# Substitutions in a nanobody against a DUF1573 domain

The target was a bacterial DUF1573 domain-containing protein.

Target sequence: MKKIVLILAVGLMTLGLQAQDKKAAITFETDVIDYGDVAHGSDGTREFKFTNTGDAPLVISKAYSTCGCTVPSPPKDPIAPGESGVIKVKYDTNRSPGPIRKTITVYTNASAEPYTLKIKGTLLPATN

Starting nanobody, numbered sequentially along the chain: QVQLVESGGGLVQAGGSLRLSCAASGSISSINHMGWYRQAPGKQRELVAAISSGGTTIYADSVKGRFTISRDNAKNTVYLQMNSLKPGDTAVYYCNLSLLRGLYWTDYWGQGTQVTVSS

Computed backbone of the complex, before any changes:
């Protein structure tokens, strides 16, 4: 009776541990990049650095922006637990001058809800 | 295995409305996202709207305020209500479902449905 209870208790403890699934998690260094004042025609590429802070492989499905002026490029391969990566974002600096204020939405296996990144700044007028 | 069935396209006058529907069947994980893309002749396929399994929505700037995406998670069905249609909305509209298969996301696409907006 006592030995059978101990075997059942150990089994219940292992079953409880098996019920706790490993999970990916994404942690960005920053979720906002400020371009500042951006010269017309200059390089509009910036990087959002992130780390997989979970205990399962992190996989990025897609990164969207709200206009074609902003092109995100996430890594295609899985990011192992504890490893880091970047999402590159290219802003079109040849468009009309004015404020930069764009949102990038990142879908991952870490959550049913996407993660939001932002870029801001001011695109300066072309000279001459 | 995974099938997408689209409906609701057609011909409509400018200013009119259409409702697109896409039902997904098969083995579908709880973390997924669905969306609508469109492709006009001579153009690249572009995102119109997307919705996560958690309900967060995204719209292309060109359709904000006119189009509404929604989903019914119990039926794995995504809808696109398209109001105030313009001739520039004329395109083939494709339903998309993105699912995790192993360690990689896999995109599934519907057959496409034609939307034609006449002036």
């Amino acid at each position: 009776m006592k030995k059978i209870v101990l075997i059942l208790a150990v089994g219940l403890m292992t079953l409880g541990l098996q019920a706790q699934d490993k999970k990916a998690a994404i942690t960005f260094e920053t979720d906002v990049i400020d371009y500042g004042d951006v010269a017309h025609g200059s390089d509009g590429t910036r990087e959002f650095k992130f780390t997989n802070t979970g205990d399962a492989p992190l996989v990025i499905s897609k990164a969207y922006s709200t206009c074609g002026c902003t092109v995100p490029s996430p890594p295609k391969d899985p990011i192992a637990p504890g490893e880091s990566g970047v999402i590159k974002v290219k802003y079109d600096t040849n468009r009309s001058p004015g404020p930069i204020r764009k949102t990038i939405t990142v879908y991952t296996n870490a959550s049913a809800e996407p993660y939001t990144l932002k870029i801001k700044g001011t695109l300066l007028p072309a000279t001459n | 295995q995974v099938q997408l069935v689209e409906s609701g396209g057609g011909l409509v006058q400018a200013g009119g409305s259409l409702r697109l529907s896409c039902a997904a069947s098969g083995s579908i994980s709880s973390i997924n996202h669905m969306g609508w893309y469109r492709q006009a002749p001579g153009k690249q396929r572009e995102l119109v709207a997307a919705i996560s399994s958690g309900g967060t929505t995204i719209y292309a700037d060109s359709v904000k305020g006119r189009f509404t995406i929604s989903r019914d998670n119990a039926k794995n069905t995504v809808y696109l209500q398209m109001n105030s249609l313009k001739p520039g909305d004329t395109a083939v509209y494709y339903c998309n479902l993105s699912l995790l298969r192993g360690l990689y996301w896999t995109d599934y696409w519907g057959q496409g449905t034609q939307v034609t907006v006449s002036s």

Every structure and binding outcome here was predicted by computation, and none was measured.

1. The first mutant combined T57P and I58Q in the binder's CDR2. Thr57 had no stable contact with the target, while Ile58 lay against target Tyr64 and Thr105. My read of the prediction was a probable gain in affinity, and this mutant became the parent. Pro57 made no lasting contact either, and Gln58 kept both neighbours. Proline may have stiffened the backbone, or an amide may have suited the hydroxyl-bearing surface, but neither substitution could be credited alone.

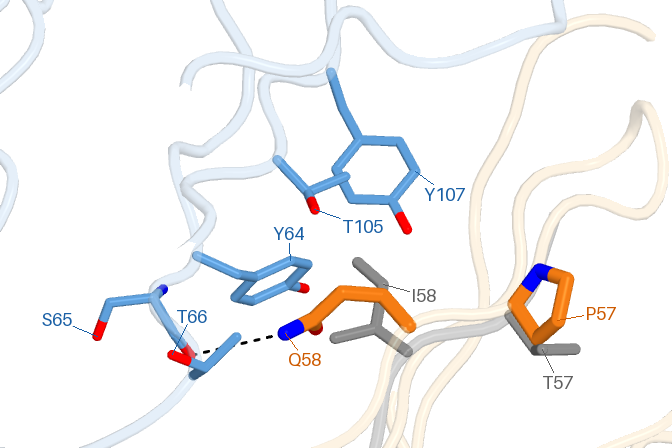
I58Q and T57P near target Tyr64, Thr105 and Tyr107, with old side chains gray, new ones orange and target residues blue. Only one of the repeated predictions is pictured each time, with dashes for its possible hydrogen bonds; only those that persist from model to model count as bonds in the text.

2. Y104L replaced a CDR3 tyrosine that rested on target Pro78. With this substitution, the binder was predicted to bind about equally well, and the parent was kept. Leu104 had no persistent contact, while binder Leu103 picked up target Val59. The ring's contact with Pro78 seemed dispensable.

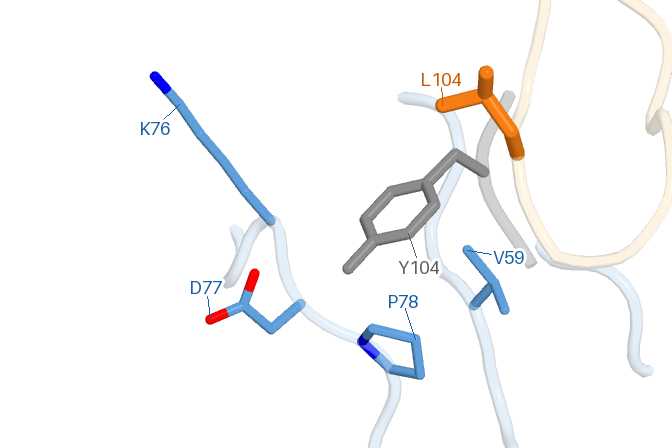
Y104L with target Val59, Lys76, Asp77 and Pro78.

3. T56V and Y59N were made together in CDR2. Thr56 hydrogen-bonded to target Glu113 and packed against Pro114, while Tyr59 only grazed target Thr66. The pair likely left predicted complex formation unaffected and was not carried forward. Val56 kept the Pro114 contact but lacked a hydroxyl for Glu113, and Asn59 held no contact, suggesting that the lost interactions mattered little.

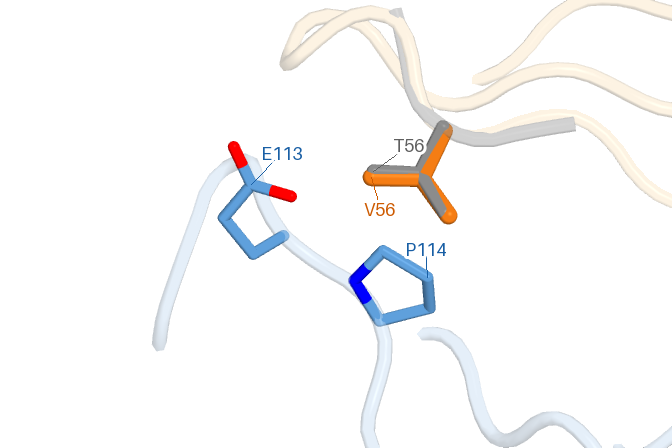
T56V beside target Glu113 and Pro114.

4. H33Y changed a CDR1 histidine that hydrogen-bonded to target Ser61 and packed against Ser61, Lys62 and Tyr107. Judged against the parent, it greatly diminished predicted binding and was dropped. No reliable bound arrangement emerged. Tyrosine is longer and places its polar group differently, so it may have been unable to match histidine's fit.

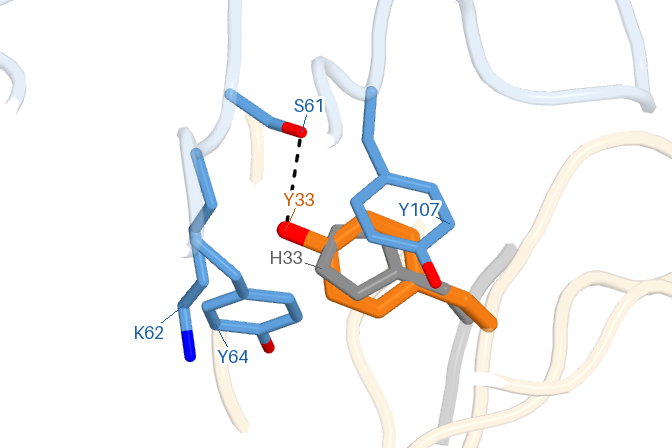
H33Y among target Ser61, Lys62, Tyr64 and Tyr107.

5. S98E altered a CDR3 serine that lightly brushed target Ser61 and Lys62. I read the prediction as a large loss in affinity, so the parent stayed. The mutant could not be placed on the target with confidence. A carboxylate near a lysine looks attractive, but this site may have had little room for a longer, charged side chain.

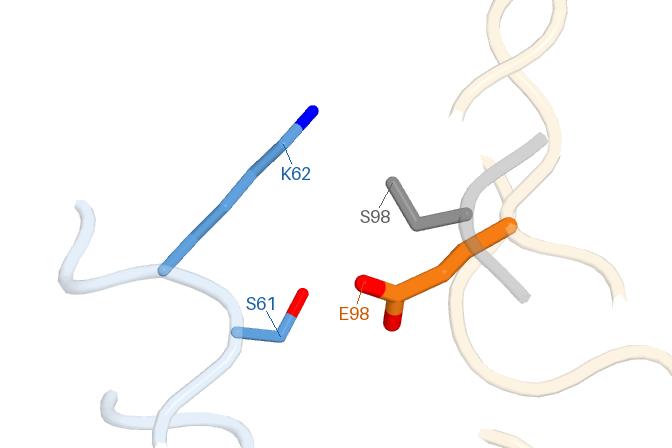
S98E, laid onto the parent's pose, with target Ser61 and Lys62.

6. I31V shortened a CDR1 residue that touched target Ser111 and Ala112. Once it was made, the binder was expected to bind about as well as before, and the parent was retained. Val31 no longer reached the target consistently, so this packing probably contributed little.

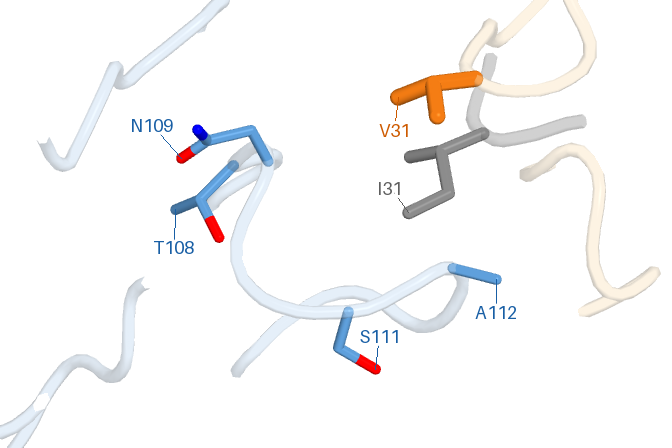
I31V near target Thr108, Asn109, Ser111 and Ala112.

7. H33T was paired with Y104L. His33 sat against target Ser61, Lys62 and Tyr107, hydrogen-bonding to the serine, and Tyr104 contacted target Pro78. In the prediction, the pair strongly disfavored complex formation, and it was discarded. The model found no dependable binding geometry. Because Y104L alone had been neutral, suspicion fell on threonine, which may have been too short to replace the histidine ring.

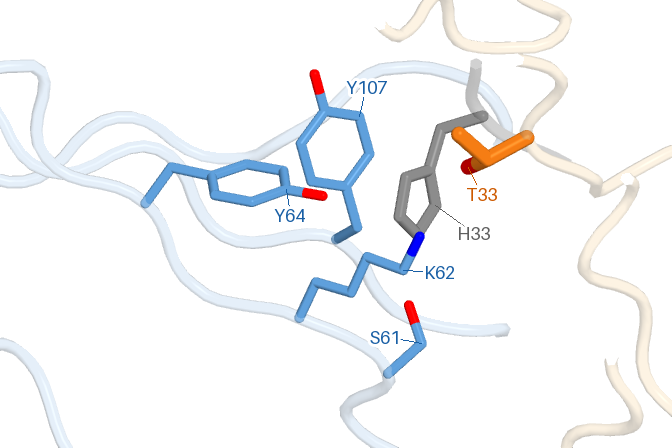
H33T with target Ser61, Lys62, Tyr64 and Tyr107.

8. W105F changed a CDR3 tryptophan that packed against target Val59, Ser61, Thr108 and Asn109 and hydrogen-bonded to the Val59 backbone. Relative to the parent, it conferred no real change in predicted binding and was not adopted. Phe105 kept all that packing but lost the hydrogen bond. Elsewhere, binder Ser52 bonded to target Glu113 but left Tyr107, and binder Ile31 left target Ser111 and Ala112. Covering this patch with a ring seemed more important than the indole's hydrogen bond.

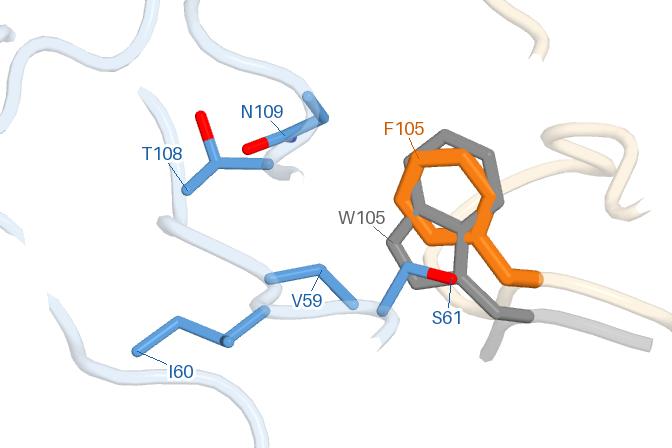
W105F against target Val59, Ile60, Ser61, Thr108 and Asn109.

9. H33M put methionine in place of the histidine that engaged target Ser61, Lys62 and Tyr107. My reading was a steep fall in predicted affinity, and the parent stood. No convincing complex was modelled. Methionine has similar bulk but neither a flat ring nor a hydrogen-bond donor, so filling the space was apparently not enough.

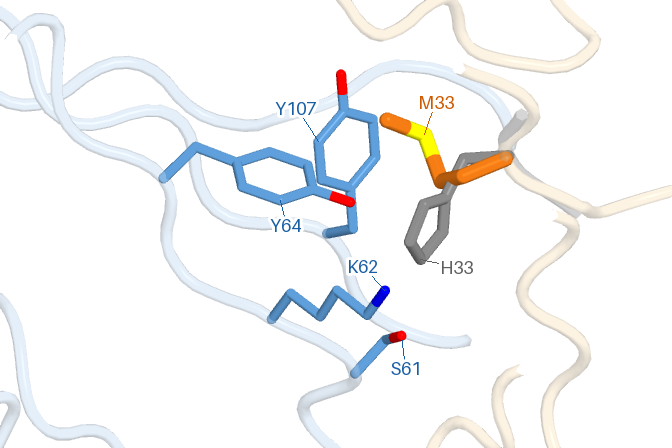
H33M, superimposed on the parent's pose, with target Ser61, Lys62, Tyr64 and Tyr107.

10. A50T in CDR2 accompanied L103I in CDR3. Ala50 touched target Tyr64, and Leu103 lay on target Pro57 and Pro78. With both substitutions, the binder was predicted to bind equally well, leaving the parent in place. Thr50 kept Tyr64 and added a hydrogen bond to target Tyr107, while Ile103 shifted to target Val59. Binder Ser52 traded its bond to the target Ala112 backbone for one to Glu113, and binder Ile31 and His33 each lost some packing. Gains and losses may have cancelled.

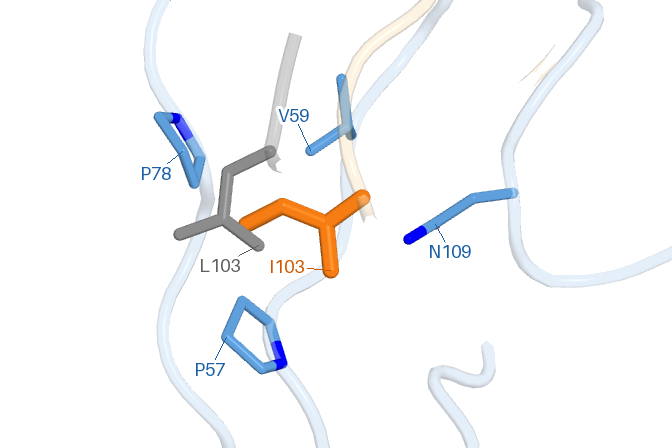
L103I near target Pro57, Val59, Pro78 and Asn109.

11. L99N replaced a CDR3 leucine that had no regular contact with the target. The prediction was that it likely favored complex formation, and this mutant became the parent. Asn99 made no regular contact either. Binder Tyr37 lost its hydrogen bond to target Lys62, and binder Leu100 and Leu103 left target Val59 and Pro78, respectively. The contacts did not explain the gain, though asparagine may have suited the loop's shape or solvent exposure.

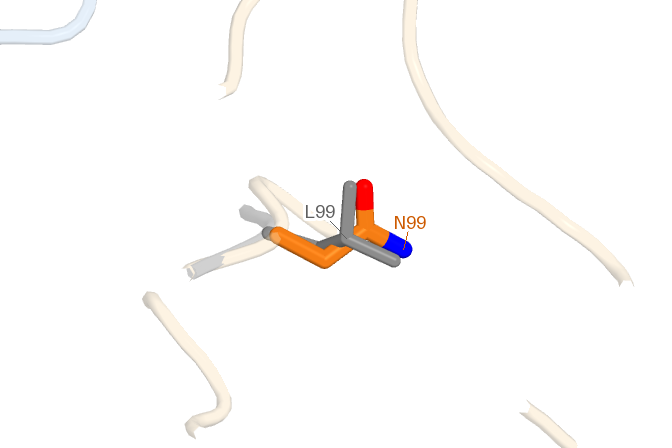
L99N, with no target residue close enough to be drawn.

12. Q58I was combined with S98D. Gln58 packed on target Tyr64 and Thr105 and now hydrogen-bonded to Tyr107, while Ser98 hydrogen-bonded to target Lys62. Compared with the parent, the pair sharply reduced predicted binding and was rejected. The binder had no trustworthy placement. Ile58 had allowed a complex in the starting design, so another acid at 98 was the likelier culprit, although the two were not separated.

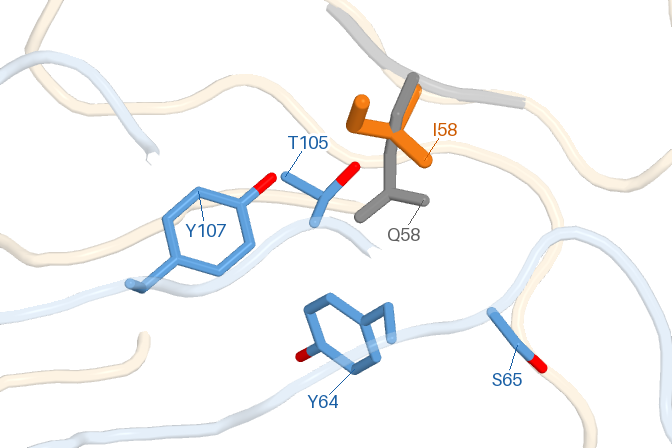
Q58I, laid onto the parent's pose, with target Tyr64, Ser65, Thr105 and Tyr107.

13. I51L in CDR2 came with L100N in CDR3. Ile51 scarcely reached target Tyr107, and Leu100 packed against target Asn109. I took the prediction as a major loss in affinity, and the parent remained. Leu51 had no stable contact, while Asn100 kept Asn109 and bonded to the target Thr108 backbone. CDR1 contacts shifted too: Asn32 engaged target Tyr107 and Ala112, Ile31 left target Asn109 and Ser111, and His33 lost its bond to target Ser61. The new polar contacts apparently did not repay this disturbance, which either substitution could have caused.

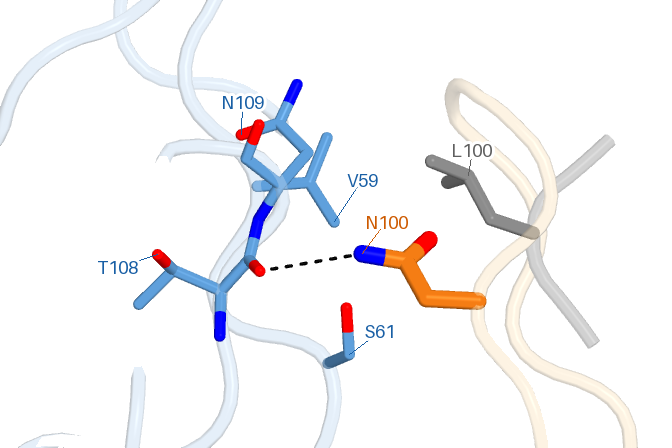
L100N with target Val59, Ser61, Thr108 and Asn109.

14. H33T was next made alone. In this parent, His33 bonded to target Ser61 and packed against Ser61, Lys62, Tyr64 and Tyr107. With threonine there, the binder was predicted to bind far worse, and histidine was kept. Again no credible complex emerged, showing that H33T did not need Y104L to cause the loss. Larger, smaller and nonpolar replacements had all fared badly, suggesting a need for both histidine's shape and its polarity.

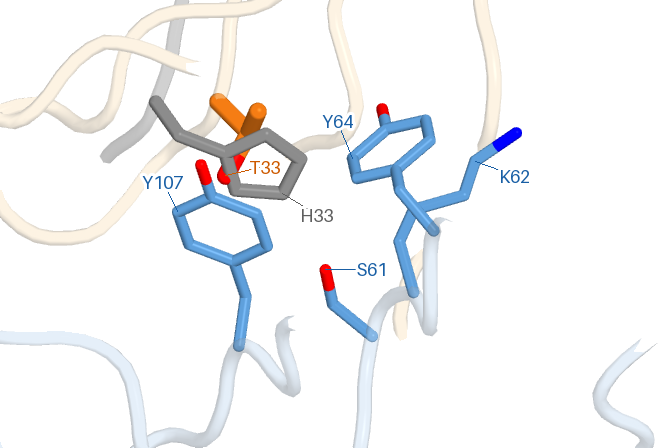
H33T amid target Ser61, Lys62, Tyr64 and Tyr107.

15. S98E was revisited in the current parent, where Ser98 hydrogen-bonded to target Lys62. It likely disfavored complex formation, by the prediction, and was not kept. This time a complex was modelled, with Glu98 bonding to target Ser61 and Tyr64 instead of the lysine. Binder His33 lost its packing on target Lys62, Tyr37 its packing on target Tyr64, and Gln58 its bond to target Tyr107. The acid seemed to unsettle its neighbours without gaining a salt bridge.

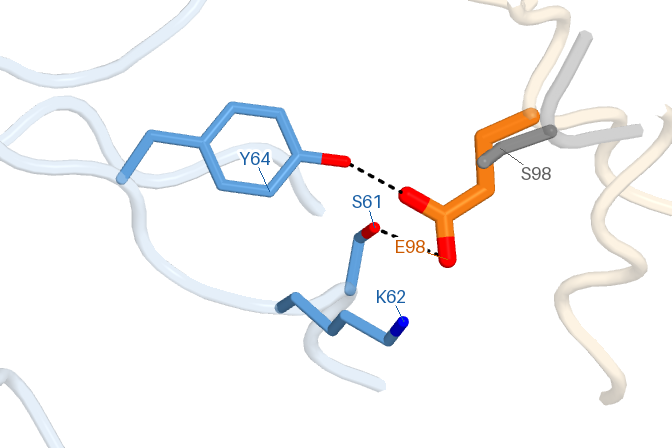
S98E with target Ser61, Lys62 and Tyr64.

16. S52D and S53G changed adjacent CDR2 serines. Ser52 packed against target Tyr107 and Pro114 and hydrogen-bonded to Glu113 and the Ala112 backbone, while Ser53 only skimmed target Ala112. Measured against the parent's prediction, the pair conferred much weaker computed binding and was set aside. The bound position was left uncertain. Aspartate lacks serine's donor hydroxyl and could have repelled Glu113, though glycine may also have loosened the loop.

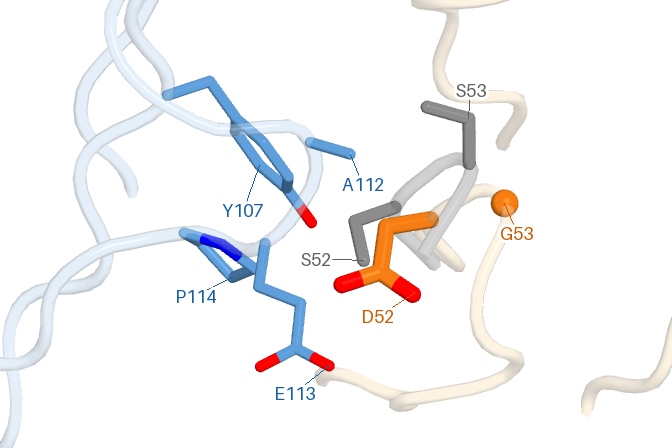
S52D and S53G near target Tyr107, Ala112, Glu113 and Pro114.

17. G55Y in CDR2 was joined by L103D in CDR3. Gly55 lay at the edge of contact with target Glu113, and Leu103 rested on target Pro57 and Val59. My read was probably no real difference in predicted affinity, so the parent continued. Tyr55 still only brushed Glu113, Asp103 kept just Pro57, and binder Tyr37 regained its bond to target Lys62. Tolerance of such different side chains suggested that both positions were fairly exposed.

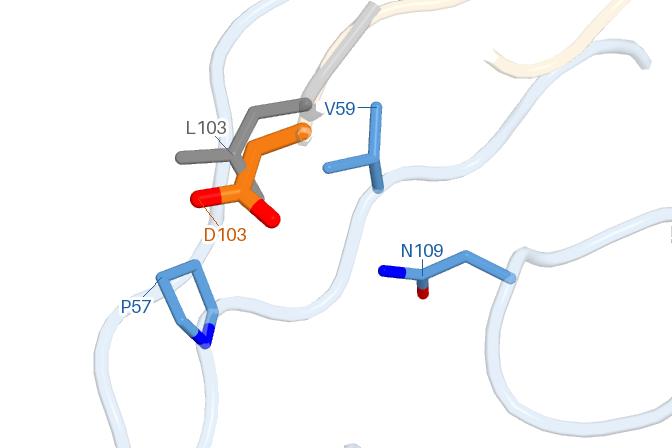
L103D beside target Pro57, Val59 and Asn109.

18. N96K and L103P were both made in CDR3. Asn96 hydrogen-bonded to target Lys62, and Leu103 contacted target Pro57 and Val59. With these substitutions, the binder was expected to bind much worse, and the parent was retained. No well-defined complex resulted. Lys96 would have put one positive charge beside another, and Pro103 could have distorted the loop, so either might have been responsible.

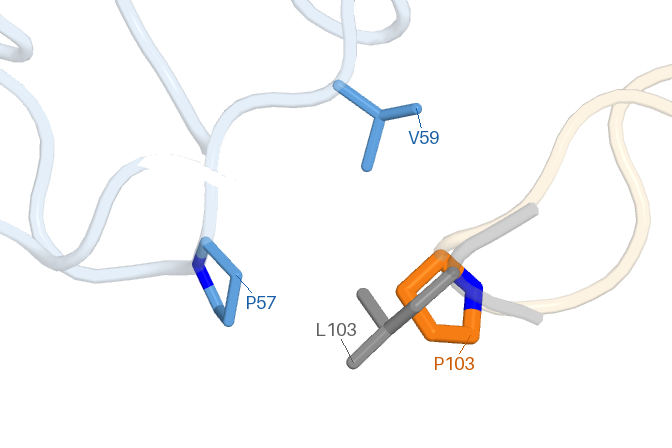
L103P near target Pro57 and Val59.

The best design was the mutant from paragraph 11, carrying T57P, I58Q and L99N. It was predicted to bind far better than the starting nanobody, with moderate confidence in its modelled interface.

Final sequence: QVQLVESGGGLVQAGGSLRLSCAASGSISSINHMGWYRQAPGKQRELVAAISSGGTPQYADSVKGRFTISRDNAKNTVYLQMNSLKPGDTAVYYCNLSNLRGLYWTDYWGQGTQVTVSS

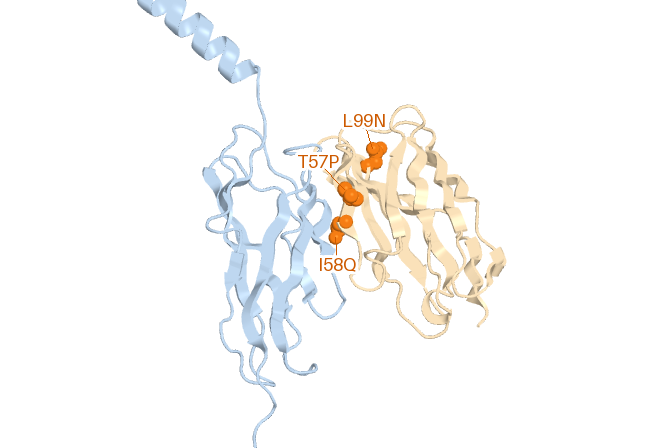
The final complex, with the target pale blue, the binder pale orange and side chains that differ from the start as orange spheres.

For this target, the predictions favored histidine at binder position 33, set against target Ser61, Lys62, Tyr64 and Tyr107. Target Lys62 was met by binder Asn96, a small neutral Ser98 and a salt bridge from Asp107. Binder Tyr37, Leu47 and Gln58 covered target Tyr64, and Ser52 offered a hydroxyl to the target's Ala112–Glu113 loop. Asp107, Tyr37 and Leu47 were never varied, so their importance was inferred from contacts alone. Position 105 accepted either tryptophan or phenylalanine over target Val59 and Asn109. Away from direct contact, the predictions favored Asn99, and Pro57 together with Gln58.

Binder positions 31, 50, 55, 56, 59 and 104 tolerated the substitutions tried, as did 103 for isoleucine and aspartate. The predictions argued most clearly against replacing His33 or placing an acid at 98. On evidence from paired substitutions only, they also discouraged an acid at 52, a positive charge at 96, proline at 103, and changing Ile51 and Leu100 together.